# Mutating an antibody against an alphaproteobacterial thioesterase

Target, a thioesterase from Alphaproteobacteria: MYPVVRMLKEMVKNRNADPLPLTGTHVSQHICWPWDIDIWMELNNGRTLTLLDLGRIPLAMRIGLIKVMRRERWSMTMAGVTVRYRRRIRTFERFEIHSRAICWDDKFIYLEQSSWKRDGECANHALYRAALTDRNGIVPPARIAEAMGVEATSPEIPEFAKAWIAAEALRPWPPMQD

Starting antibody Fv, with heavy (HC) and light (LC) chains each numbered sequentially: VH: QVQLVQSGAEVKKPGASVKVSCKASGYTFEDDANHWVRQAPGQGLEYMGWISTQDGITNYAQKFQGRVTMTRDTSISTVYMEVRRLRSDDTAVYYCATTEDGALVWGQGTLVTVSS VL: DIVMTQSPSSLSASVGDRVTITCRASQNIHDDLHWYQHEPGKAPKLLIYAADNLAGGVTSRFSGSGSGTDFTLTISTLQPEDFATYYCLQMFGWIATFGGGTKVDIK

A model of the two together, with the target as the first chain:
Amino acid sequence: MYPVVRMLKEMVKNRNADPLPLTGTHVSQHICWPWDIDIWMELNNGRTLTLLDLGRIPLAMRIGLIKVMRRERWSMTMAGVTVRYRRRIRTFERFEIHSRAICWDDKFIYLEQSSWKRDGECANHALYRAALTDRNGIVPPARIAEAMGVEATSPEIPEFAKAWIAAEALRPWPPMQD
Amino acid sequence: QVQLVQSGAEVKKPGASVKVSCKASGYTFEDDANHWVRQAPGQGLEYMGWISTQDGITNYAQKFQGRVTMTRDTSISTVYMEVRRLRSDDTAVYYCATTEDGALVWGQGTLVTVSS
Amino acid sequence: DIVMTQSPSSLSASVGDRVTITCRASQNIHDDLHWYQHEPGKAPKLLIYAADNLAGGVTSRFSGSGSGTDFTLTISTLQPEDFATYYCLQMFGWIATFGGGTKVDIK
Repeated sequence: MYPVVRMLKEMVKNRNADPLPLTGTHVSQHICWPWDIDIWMELNNGRTLTLLDLGRIPLAMRIGLIKVMRRERWSMTMAGVTVRYRRRIRTFERFEIHSRAICWDDKFIYLEQSSWKRDGECANHALYRAALTDRNGIVPPARIAEAMGVEATSPEIPEFAKAWIAAEALRPWPPMQD
Repeated sequence: QVQLVQSGAEVKKPGASVKVSCKASGYTFEDDANHWVRQAPGQGLEYMGWISTQDGITNYAQKFQGRVTMTRDTSISTVYMEVRRLRSDDTAVYYCATTEDGALVWGQGTLVTVSS
Repeated sequence: DIVMTQSPSSLSASVGDRVTITCRASQNIHDDLHWYQHEPGKAPKLLIYAADNLAGGVTSRFSGSGSGTDFTLTISTLQPEDFATYYCLQMFGWIATFGGGTKVDIK
């Protein structure tokens, strides 16, 4: 079940939050509730992706992207994600989600999120591929940068993101045609 | 640092109610589960239940259903725990707690004495 | 509710002794088991969280082990300040529960 109440609370908390630079990090505070846990005493894989939204939407608000998307009538589509799960988050543990955009190519914006337990341990890390779209298809990130009033040149793409982009280029579409 | 400061000791008669406060500091109050535990004289620790400060949802241990009410006031970062229809066997030290690393971290305790 | 069966209920020991206290859960709680030291007139003190993690500021003569349903707290070399009552607590379920406690008395 999508956490609509938790999402609305995050949006309200951050309505007047200080703006972030385009690649700035949004940090949000959360607790693992009994209903977030599966039978393995940890956030399940699907629930983890759902809770990461609680950090990603406020990030988009604070970097000024939501305002531009509304003005330009652009939608955001999450086109892919890769997640590393390393530590359990237990019932009633507090954790924080760190969220930031890192780079873009000619079609996609790349962003990353990580969850951190109070003892300093990182529980998971997600790398996302997102596209903004309008009625004509994908909006190139250069146009997004122009609309936001920032430099169109992407920050240097980290080696781990380059590797993921390369791996995705090899993954066939449609799949499983062998 | 996480701190929980509870209201002072109370003396009550059987049939009355008691409301113990628990004021929190050193963390984000709105994203918390506040837990309540008691210990009667000569007895072990007894878990009573918890309240989400996020949305006010409560979960009570079966023994306390119907007699215990927990509420929160986010404007002053405070949780209240009320026990109604007090009996002499409700004499106990009552603790509020929050969590750190999934484990309870406690307030100083509040002695409630129920005597005729 | 998940029932925690703690044993022994009391024990007598001398300074320097090795002390072992056990808890058994009525169902699998993985590692969501915590150990507390309690002295009358004070709030309970966390010793071990998540079965085997030493809490900050706690002496290393305390250790925890176990997972699933069977858990152990060990005091390797009992000291005068360790005479107290010890409790296990499970926090896996919607409602947490304590073990019955173990009073450690000086012999």

All structures and binding outcomes here were computed rather than measured.

## Trial 1: LC D31W

LC D31, in CDR-L1, formed salt bridges with target R88 and R90. With tryptophan there, predicted binding got worse than that of the reference (the best design so far, initially the starting antibody). The ring rested against target R88, probably a poor substitute for charge pairing.

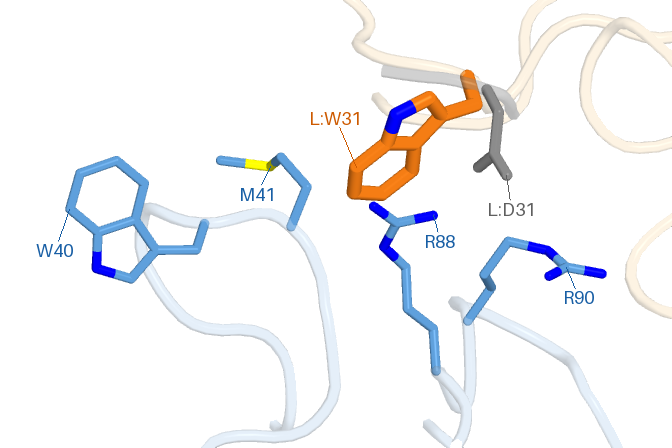
LC D31W near target R88 and R90, with the old side chain gray, the new one orange and target residues blue. In every panel, a dashed line is a polar contact in that particular model; only those that persist from model to model count as bonds in the text.

## Trial 2: LC H30N

LC H30, in CDR-L1, only grazed target W40 and M41. The model suggested that asparagine left affinity about where it was. It hydrogen-bonded to the target M41 backbone and touched R88, without evident benefit.

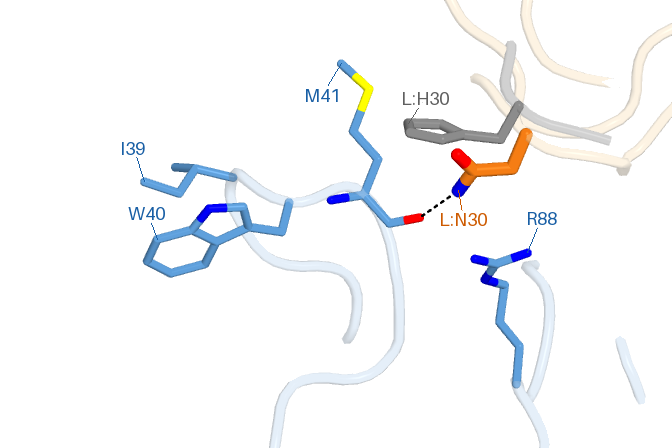
LC H30N near target W40, M41 and R88.

## Trial 3: HC H35T

HC H35, in CDR-H1, lay against target F92. The binder bearing threonine underperformed the reference in the prediction. The shorter side chain made no lasting target contact, and losing support for target F92 may have outweighed contacts gained elsewhere.

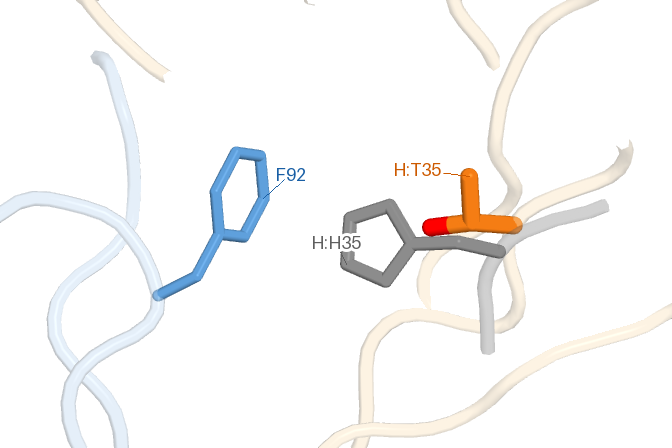
HC H35T beside target F92.

## Trial 4: HC Q54D

HC Q54, in CDR-H2, touched target K9 and W33, and its backbone hydrogen-bonded to K9. The bottom line on aspartate: predicted binding was essentially unaffected. A salt bridge to target K9 replaced those contacts, apparently an even trade.

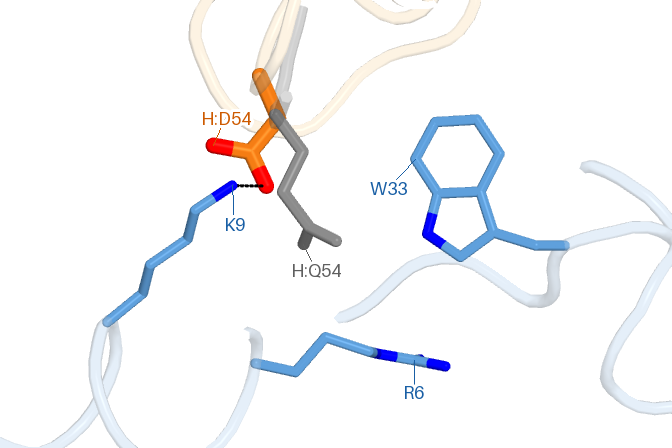
HC Q54D near target R6, K9 and W33.

## Trial 5: HC Y27D, T28N and Q54E

In CDR-H1, HC Y27 leaned on target R94 and HC T28 had no stable contact, while HC Q54 met target K9 and W33. Evaluated together, the mutations gave a binder predicted to bind about as strongly as the reference. HC D27 lost target R94, HC N28 brushed it, and HC E54 formed a salt bridge with target K9. Gains and losses may have canceled.

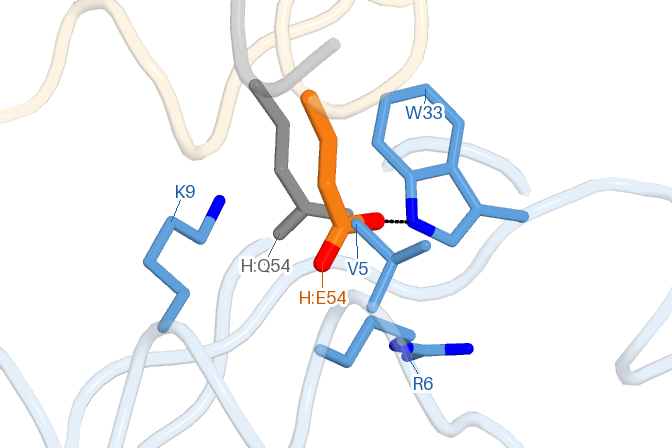
HC Q54E near target V5, R6, K9 and W33.

## Trial 6: HC T99Q

HC T99, in CDR-H3, touched target F92 and hydrogen-bonded to that residue's backbone, while its own backbone bonded to target R94. When it came to glutamine, modeled binding stayed roughly level. These interactions all survived, and added contact with target E93 seemed to matter little.

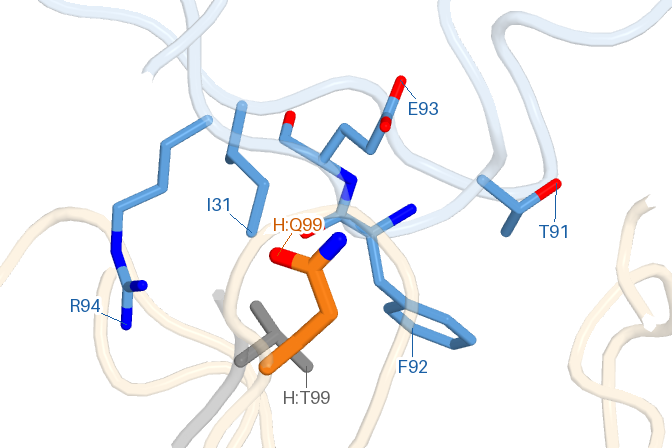
HC T99Q near target F92, E93 and R94.

## Trial 7: LC H30M, D31Y and F92Y

LC H30 skimmed target W40 and M41, LC D31 paired with target R88 and R90, and LC F92, in CDR-L3, touched target M41. The model suggested that the combined mutations lowered affinity. LC M30 and Y92 met target M41, while LC Y31 packed against and hydrogen-bonded to target R88. The lost salt bridges were a plausible cause, as in trial 1, though no mutation was isolated.

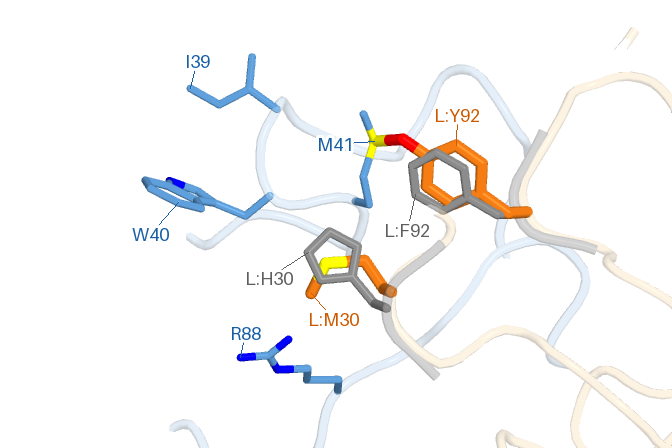
LC H30M and F92Y near target W40, M41 and R88.

## Trial 8: HC Y27M

HC Y27 rested on target R94. The binder bearing methionine was predicted to perform much like the reference. The contact disappeared, suggesting that it had contributed little.

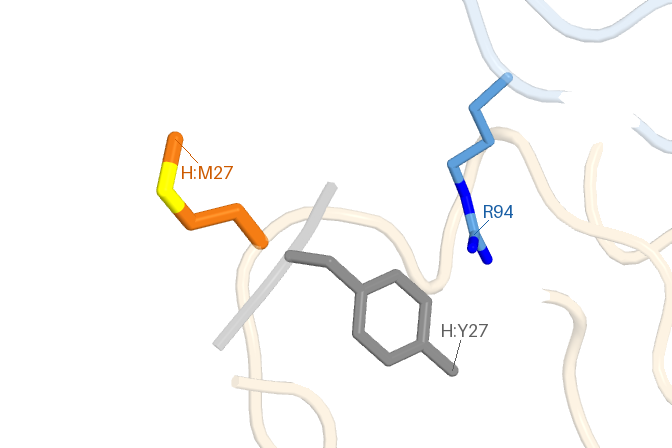
HC Y27M near target R94.

## Trial 9: HC G102L

HC G102, in CDR-H3, scarcely reached target T91 and E93. The verdict on leucine: little change in computed binding. It packed against target E93, which again seemed to offer little reward.

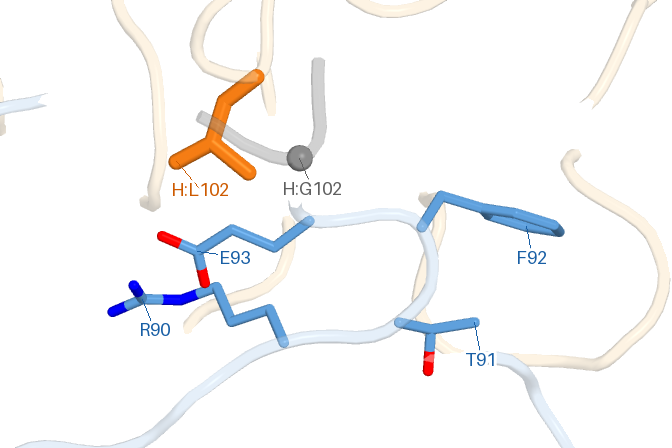
HC G102L near target T91 and E93.

## Trial 10: HC A33R

HC A33, in CDR-H1, nestled against target W33 and F92. On evaluation, the arginine variant was predicted to bind far more weakly than the reference. It could not be placed reliably on the target, so its contacts were unknown. A long, charged side chain probably did not fit against those rings.

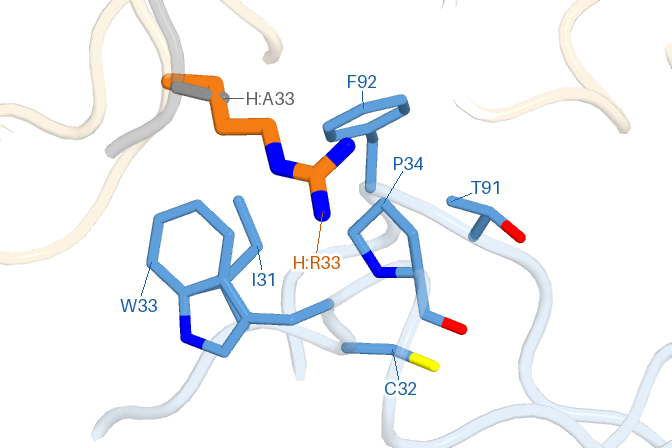
HC A33R, laid onto the reference's pose, near target W33 and F92.

## Trial 11: HC D101W

HC D101, in CDR-H3, sat near another negative charge, target D119. With tryptophan there, predicted binding got better, and this variant became the reference. The ring packed against target R118 and D119, likely relieving repulsion while burying more surface.

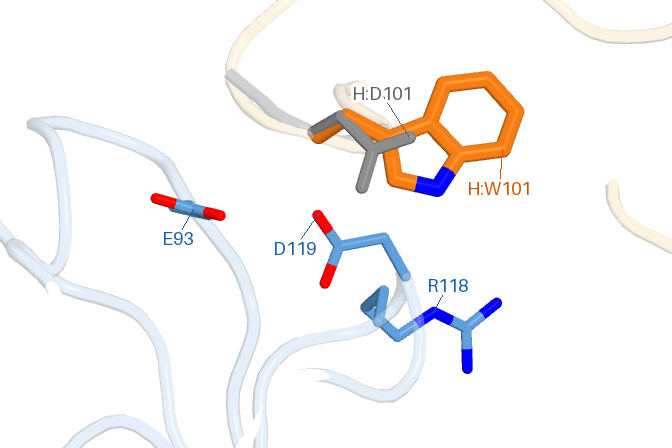
HC D101W near target R118 and D119.

## Trial 12: LC F92G

In the new reference, LC F92 touched target M41, and its backbone hydrogen-bonded to target T91. The model suggested that glycine raised affinity, and the mutation was carried forward. The backbone bond remained, while LC I2 and I29 now reached target M41. Removing the ring may have let these neighbors settle closer.

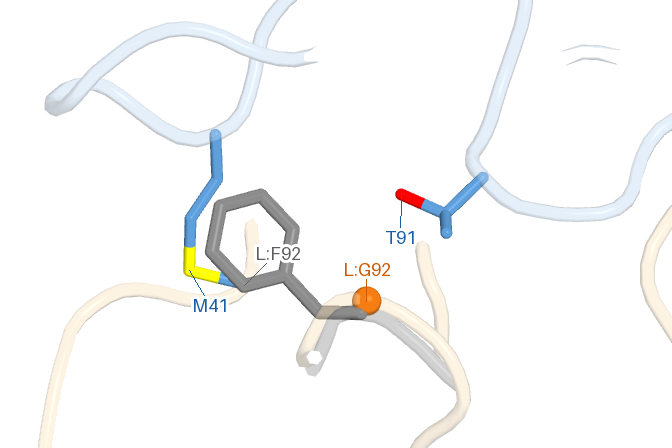
LC F92G near target M41 and T91.

## Trial 13: HC E30D, A33S and Q54L

The backbones of HC E30, in CDR-H1, and HC Q54 hydrogen-bonded to target K9. HC Q54 also touched target R6, K9 and W33, while HC A33 met target W33 and F92. The binder bearing all three mutations outperformed the reference in the prediction and replaced it.

HC L54 lay against target V5, R6 and K9, HC S33 kept alanine's contacts, and HC D30 grazed target K9 and K13. Nearby, HC D31 switched its salt bridge from target K13 to K9. Nonpolar packing along this helix may have helped, but no single mutation could be credited.

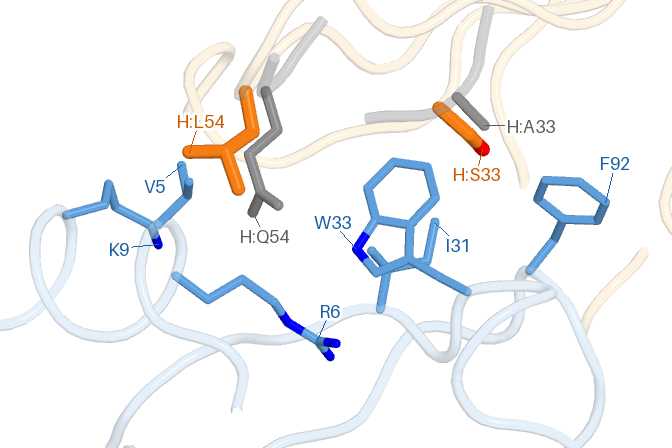
HC Q54L and A33S near target V5, R6, K9, W33 and F92.

## Trial 14: HC D31E

HC D31, in CDR-H1, paired with target K9 and sat near the like-charged target E10. Once evaluated, the glutamate variant was predicted to bind more strongly than the reference and was kept. Still near target E10, it retained the salt bridge, packed against target R6 and W33, and hydrogen-bonded to W33. HC D30 also gained a salt bridge with target K13. Glutamate's extra methylene probably supplied useful reach.

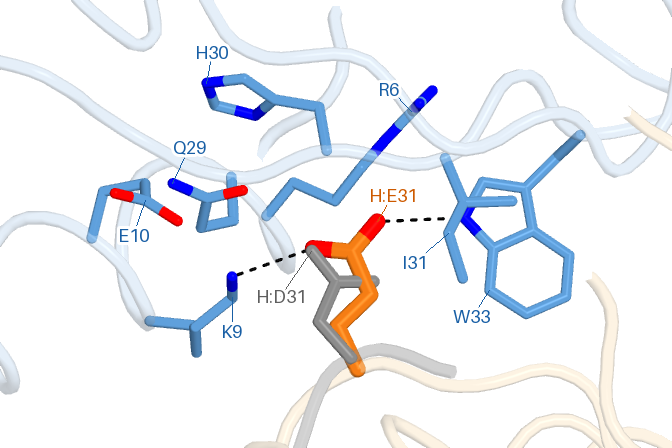
HC D31E near target R6, K9, E10 and W33.

## The resulting design and the target's preferences

The best design combined HC E30D, D31E, A33S, Q54L and D101W with LC F92G, and its predicted binding was far better than the starting antibody's.

Final sequence: VH: QVQLVQSGAEVKKPGASVKVSCKASGYTFDEDSNHWVRQAPGQGLEYMGWISTLDGITNYAQKFQGRVTMTRDTSISTVYMEVRRLRSDDTAVYYCATTEWGALVWGQGTLVTVSS VL: DIVMTQSPSSLSASVGDRVTITCRASQNIHDDLHWYQHEPGKAPKLLIYAADNLAGGVTSRFSGSGSGTDFTLTISTLQPEDFATYYCLQMGGWIATFGGGTKVDIK

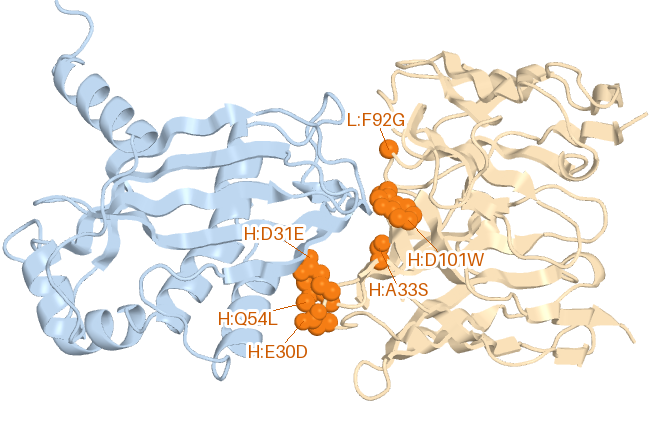
The final complex, with the target pale blue, the binder pale orange and side chains that differ from the start as orange spheres.

The predictions favored a snug fit around target W33 and F92: alanine or serine at HC 33, and histidine at HC 35. HC W50 and LC W94 covered target P34 and W35, and HC D32 and T98 engaged target R94, though none of these was varied.

Around that center, they favored acids facing positive charges, with LC D31 at target R88 and R90, and HC D30 and E31 at target K13 and K9. They also preferred tryptophan at HC 101, glycine at LC 92 and, tested only in combination, leucine at HC 54. The choices they argued against were arginine at HC 33, threonine at HC 35, an aromatic residue at LC 31, and an acid at HC 101 beside target D119.